User: A tryptophan on a helix, beside a stretch of strand, marks this site on a gamma-butyrobetaine hydroxylase-like N-terminal domain-containing protein from Pseudomonadota.

The target is: MSLTTPLPARLTVHRQTRVLEIVFEDGASFRIPFELMRVYSPSAEVRGHGPGQETLQTGKREVLIDALEPVGNYAVQPTFSDGHDTGIFTWEYLYFLGAEQDRLWSEYLSRLAKAGANRETPVPQQGAGGTGGCGHGARHDH

The starting nanobody is: QVQLVESGGGLVQVGGSLRLSCVVSGSFESIIGIGWYRQAPGKRREMVADIFYPKLEIYAGSVKGRFTISRDNAKKTSYLQMNNVKPEDTGVYYCRLPGRGRYWGQGTQVTVSS

How are its variants judged?

Advisor: Each is compared with the working design, the best so far. Structures and changes in binding are all predicted, not measured. Numbering runs sequentially along each chain, without an antibody scheme.

User: What does Asp50Glu do in the binder's CDR2?

Advisor: Asp50 only grazes target Pro70. The variant ranks about the same and is not kept. The longer acid comes near the like charge of target Glu69, apparently at little cost.

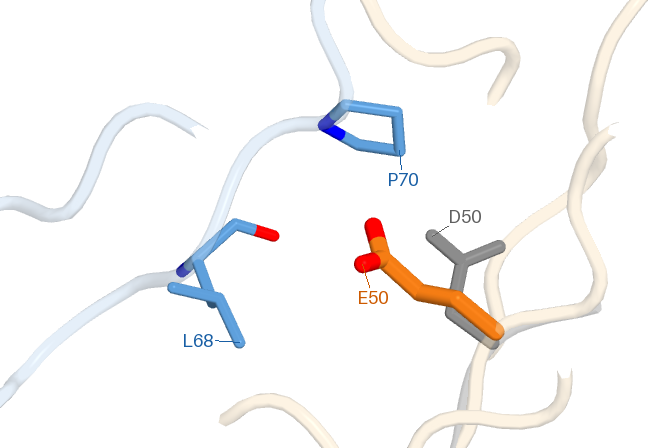
Asp50Glu, with the old side chain gray, the new one orange, and target Leu68 and Pro70 blue. In every panel, a dashed line is a polar contact in that particular model; the discussion ignores those that don't recur across predictions.

User: And Leu56Gly, also in CDR2?

Advisor: Leu56 nestles against target Pro8, Ala9, Arg10, Leu11 and the tryptophan, Trp91. Predicted affinity is lower. Glycine merely brushes Pro8 and Ala9, probably leaving a nonpolar patch poorly covered, although binder Phe52 now reaches Pro8 and Leu11.

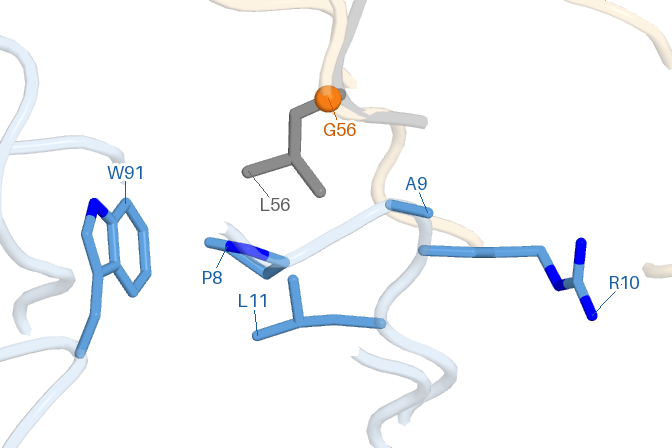
Leu56Gly with target Pro8 to Leu11 and Trp91.

User: What about Ile58Leu with Tyr59Pro?

Advisor: In CDR2, Ile58 touches target Leu11, while Tyr59 lies against target Arg10 and makes backbone hydrogen bonds with Leu11 and Val13. The variant ranks far lower, with no reliable placement. Proline lacks an amide hydrogen and could break this strand pairing, but the substitutions are not tested separately.

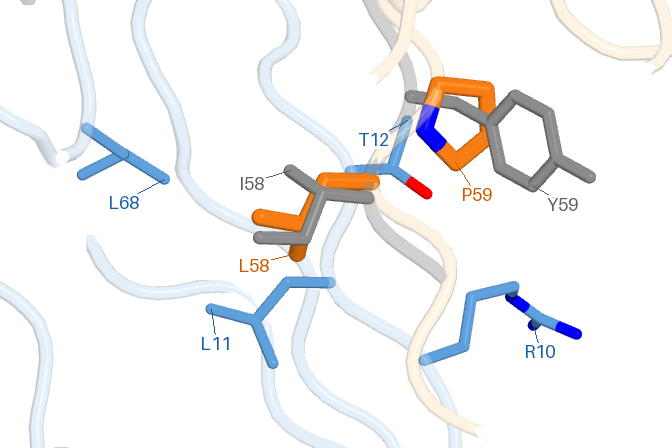
Ile58Leu and Tyr59Pro with target Arg10, Leu11, Thr12 and Leu68.

User: How does Phe52Tyr fare?

Advisor: Phe52, in CDR2, rests on target Pro70. Predicted affinity is essentially unchanged, so phenylalanine stays. Tyrosine keeps that contact, touches target Gly72 and hydrogen-bonds to its backbone, without evident benefit.

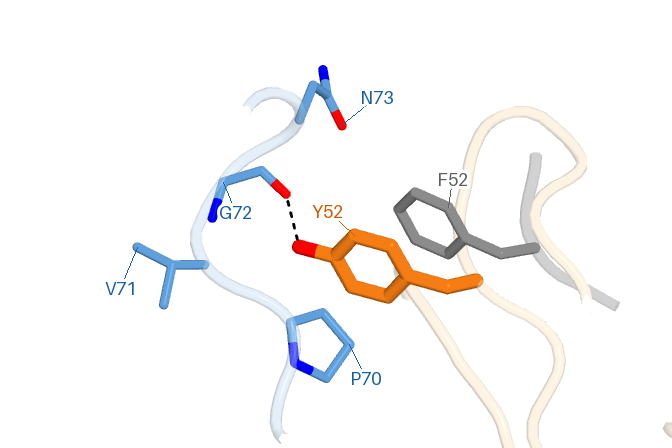
Phe52Tyr with target Pro70 to Asn73.

User: And Leu56Met with Glu57Phe?

Advisor: Leu56 covers target Pro8 to Leu11 and Trp91, and neighboring Glu57 pairs its backbone with target Ala9 and Leu11. This is a far poorer predicted binder. The pairing survives, but methionine loses the packing against Ala9 and Arg10. That looser fit, the swap of an acid for a ring, or both may be responsible.

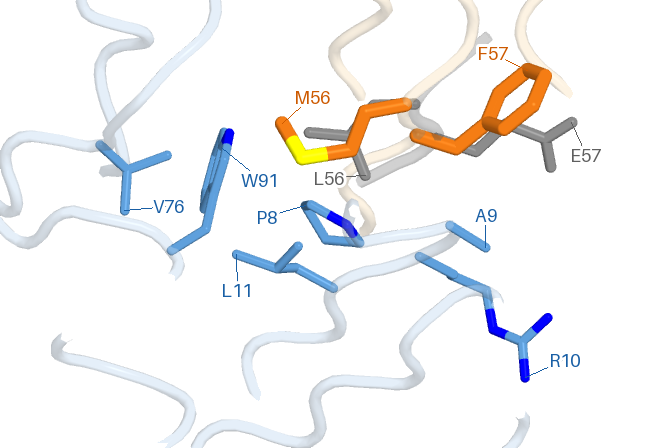
Leu56Met and Glu57Phe with target Pro8 to Leu11, Val76 and Trp91.

User: What happens with Leu56Lys?

Advisor: It replaces the same leucine, against target Pro8 to Leu11 and Trp91. Predicted affinity is far lower, and no dependable binding arrangement emerges. A charged amine probably suits this largely nonpolar patch badly.

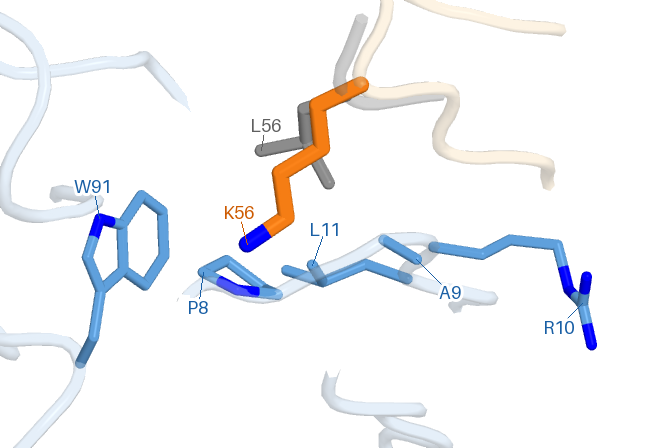
Leu56Lys, laid onto the earlier design's pose, with target Pro8 to Leu11 and Trp91.

User: What about Pro54Ser?

Advisor: Pro54, in CDR2, has no lasting contact with the target. The variant ranks higher and becomes the working design. Serine has none either, so contacts do not explain the gain; removing proline's backbone constraint may let the loop settle better.

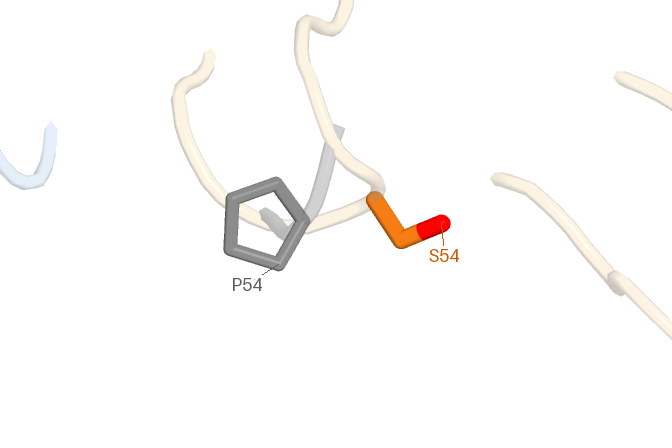
Pro54Ser, with no target residue close enough to draw.

User: And Pro98Leu in CDR3?

Advisor: Pro98 sits against target Pro70. The result is a much poorer predicted binder. Leucine still touches Pro70, but despite new contacts elsewhere, binder Gly99 loses its backbone hydrogen bond to target Glu69, and binder Met47 leaves target Val13. Proline's rigidity may hold CDR3 in a useful shape.

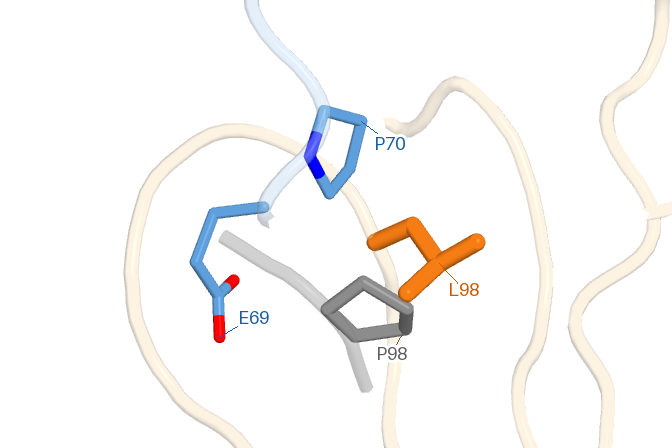
Pro98Leu with target Glu69 and Pro70.

User: How do Tyr53Phe and Ile58Asp fare together?

Advisor: In CDR2, Tyr53 leans on target Asn73 and Ile58 on target Leu11. The variant ranks far lower and cannot be placed with confidence. Burying an acid against leucine is a plausible cause, though the lost tyrosine hydroxyl could contribute.

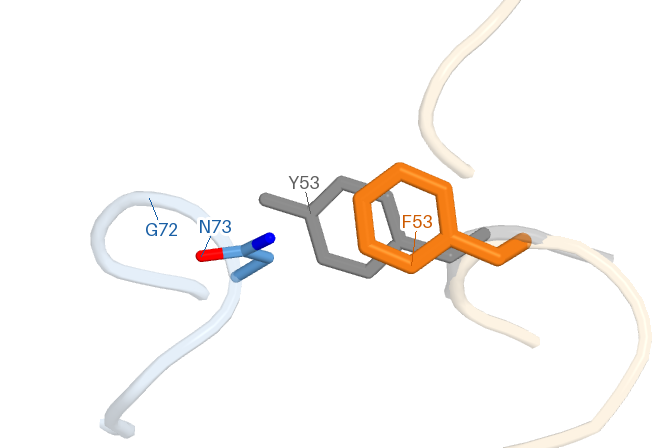
Tyr53Phe, laid onto the earlier design's pose, with target Gly72 and Asn73.

User: What does Ile31Val do in CDR1?

Advisor: Ile31 makes no persistent target contact. The ranking barely moves, and isoleucine stays. Valine makes none either, which probably explains why the smaller side chain matters little.

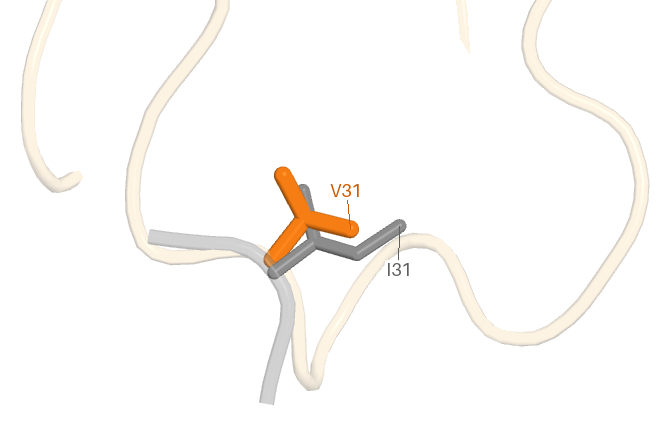
Ile31Val, with no target residue near enough to show.

User: And Ile32Val with Glu57Asp?

Advisor: Ile32, in CDR1, touches target Pro70, and Glu57 pairs with the backbone of target Ala9 and Leu11. Predicted affinity is much lower. Valine only skims target Gly72, aspartate keeps just the Leu11 pairing, and binder Tyr59 comes off target Arg10. Reduced packing or aspartate's weaker preference for strands could each play a part.

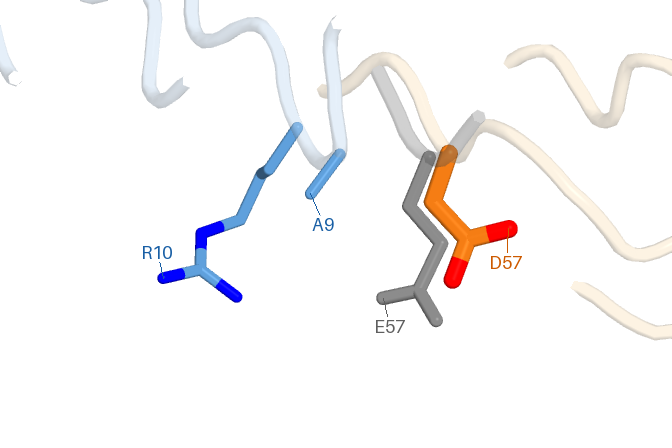
Glu57Asp with target Ala9 and Arg10.

User: What about Leu56Trp with Arg96Tyr?

Advisor: Leu56 occupies the patch by target Trp91, while Arg96, in CDR3, forms a salt bridge with target Glu69. The pair ranks far lower, with no trustworthy pose. Tryptophan may be too bulky, and tyrosine cannot form the bridge, but their effects cannot be separated.

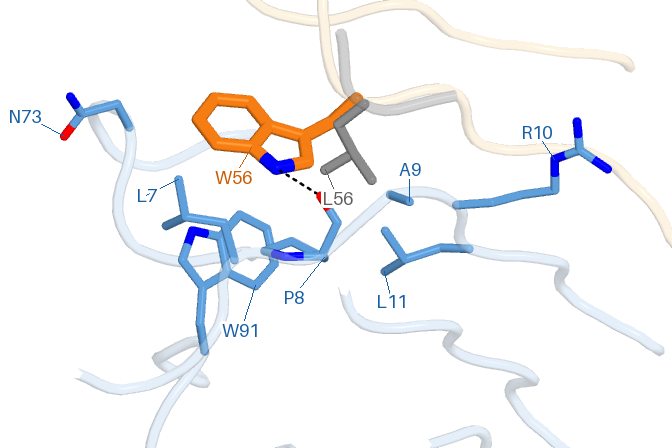
Leu56Trp with target Leu7 to Leu11, Asn73 and Trp91.

User: How does Tyr53Ser fare?

Advisor: Tyr53 lies against target Asn73. The variant is a better predicted binder, so Ser53 joins Ser54 in the working design. Serine hydrogen-bonds to Asn73, suggesting that a small polar group suits this loop better than a ring. Other changes may count too: binder Tyr37 gains a hydrogen bond to target Glu69, binder Ile32 moves from target Pro70 to Gly72, and binder Glu57 loses its pairing with target Ala9.

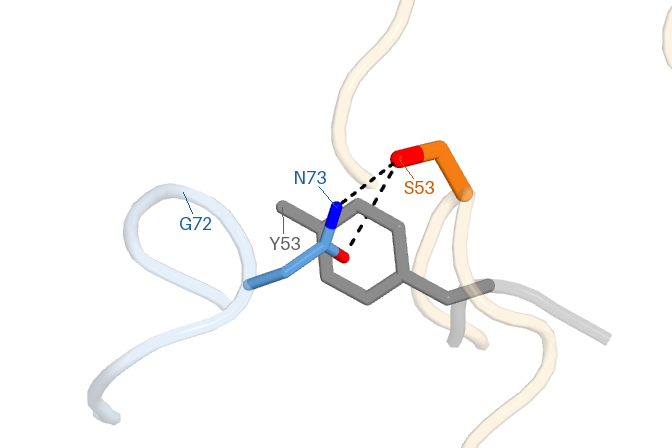
Tyr53Ser with target Gly72 and Asn73.

User: And Phe28Val with Phe52Leu?

Advisor: Phe28, in CDR1, has no stable target contact, while Phe52 by now touches target Pro70, Gly72, Asn73, Val76 and Trp91. Predicted affinity is higher, and both substitutions enter the working design. Leu52 touches only Pro70, and binder Tyr37 and Arg44 lose contacts, but binder Glu57 pairs with target Ala9 and Leu11 again, and binder Leu56 regains target Arg10. A smaller residue 52 may let the strand seat better, though neither substitution is isolated.

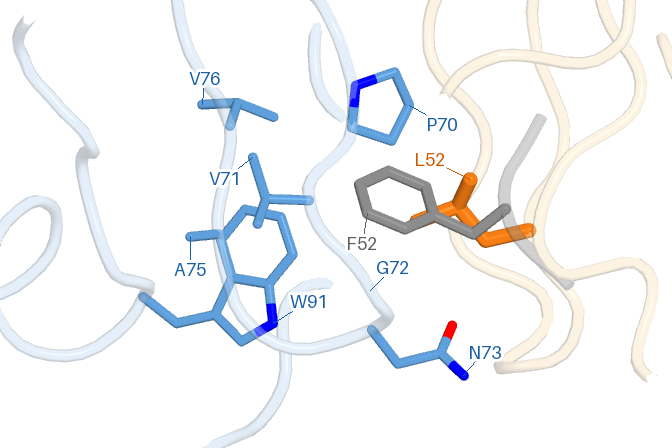
Phe52Leu with target Pro70 to Asn73, Ala75, Val76 and Trp91.

User: What happens with Arg96Ser?

Advisor: Arg96 makes the salt bridge to target Glu69. The variant ranks about level and is not adopted. Serine has no consistent contact, and binder Gly99 loses its bond to Glu69, but binder Arg102 takes over the bridge, which probably compensates.

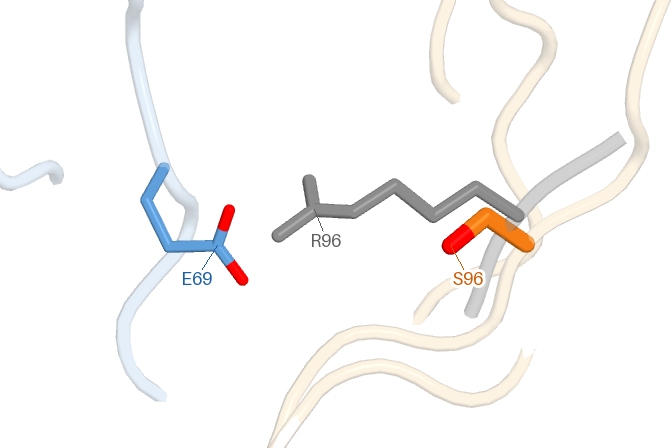
Arg96Ser with target Glu69.

User: What about Leu52Met?

Advisor: Leu52 rests on target Pro70. Methionine gives a poorer predicted binder, even though it reaches target Asn73 and Trp91 as well. The contacts do not explain this; ordering a more flexible side chain may carry a cost.

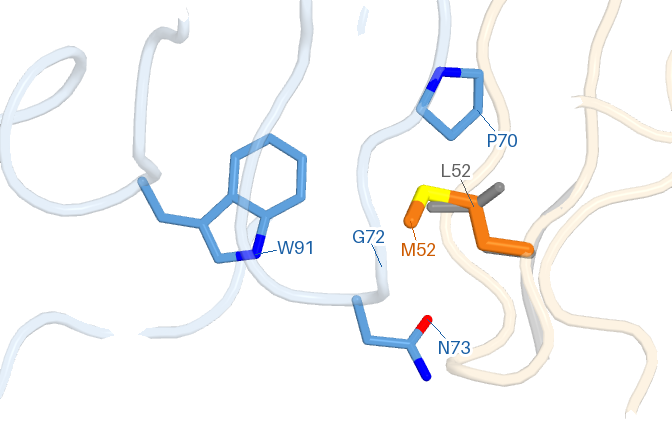
Leu52Met with target Pro70, Gly72, Asn73 and Trp91.

User: And Glu57Lys with Ile58Phe?

Advisor: Glu57 pairs with target Ala9 and Leu11, and Ile58 touches that same leucine. Predicted affinity is far lower. Lysine keeps the backbone bonds and phenylalanine contacts target Leu11, Leu68 and Val76, but the nanobody shifts position. The ring's bulk, the charge reversal or both could be the cause.

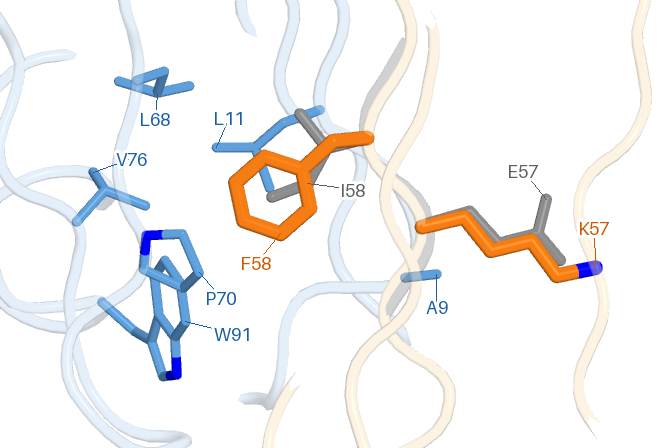
Glu57Lys and Ile58Phe with target Ala9, Leu11, Leu68, Pro70, Val76 and Trp91.

User: Which design is best overall?

Advisor: The one carrying Phe28Val, Phe52Leu, Tyr53Ser and Pro54Ser. It ranks far higher than the start, and its interface is predicted with confidence.

Its sequence is: QVQLVESGGGLVQVGGSLRLSCVVSGSVESIIGIGWYRQAPGKRREMVADILSSKLEIYAGSVKGRFTISRDNAKKTSYLQMNNVKPEDTGVYYCRLPGRGRYWGQGTQVTVSS

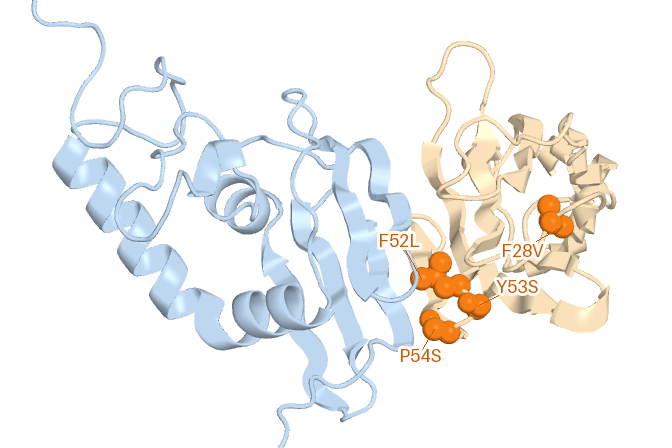
The final complex, with the target pale blue, the binder pale orange and side chains that differ from the start as orange spheres.

User: What does this target want from a binder?

Advisor: The predictions favor backbone pairing of binder Glu57, Tyr59 and Gly61 with target Ala9, Leu11 and Val13, supported by medium-sized nonpolar side chains. Binder Leu56 covers the patch by target Trp91, and binder Ile58 meets target Leu11.

Around target Pro70, they favor leucine at binder position 52 and proline at 98. Small polar residues suit binder positions 53 and 54, where both serines hydrogen-bond to target Asn73 in the final model. Binder Lys64 bridges to target Glu21, and target Glu69 takes an arginine, from binder position 96 or 102.

In the binder, the predictions argue against glycine or lysine at 56, methionine at 52 and leucine at 98. Proline at 59 and replacements at 57 or 58 also look risky, though that evidence comes only from paired substitutions. Extra contacts alone do not reliably raise predicted affinity.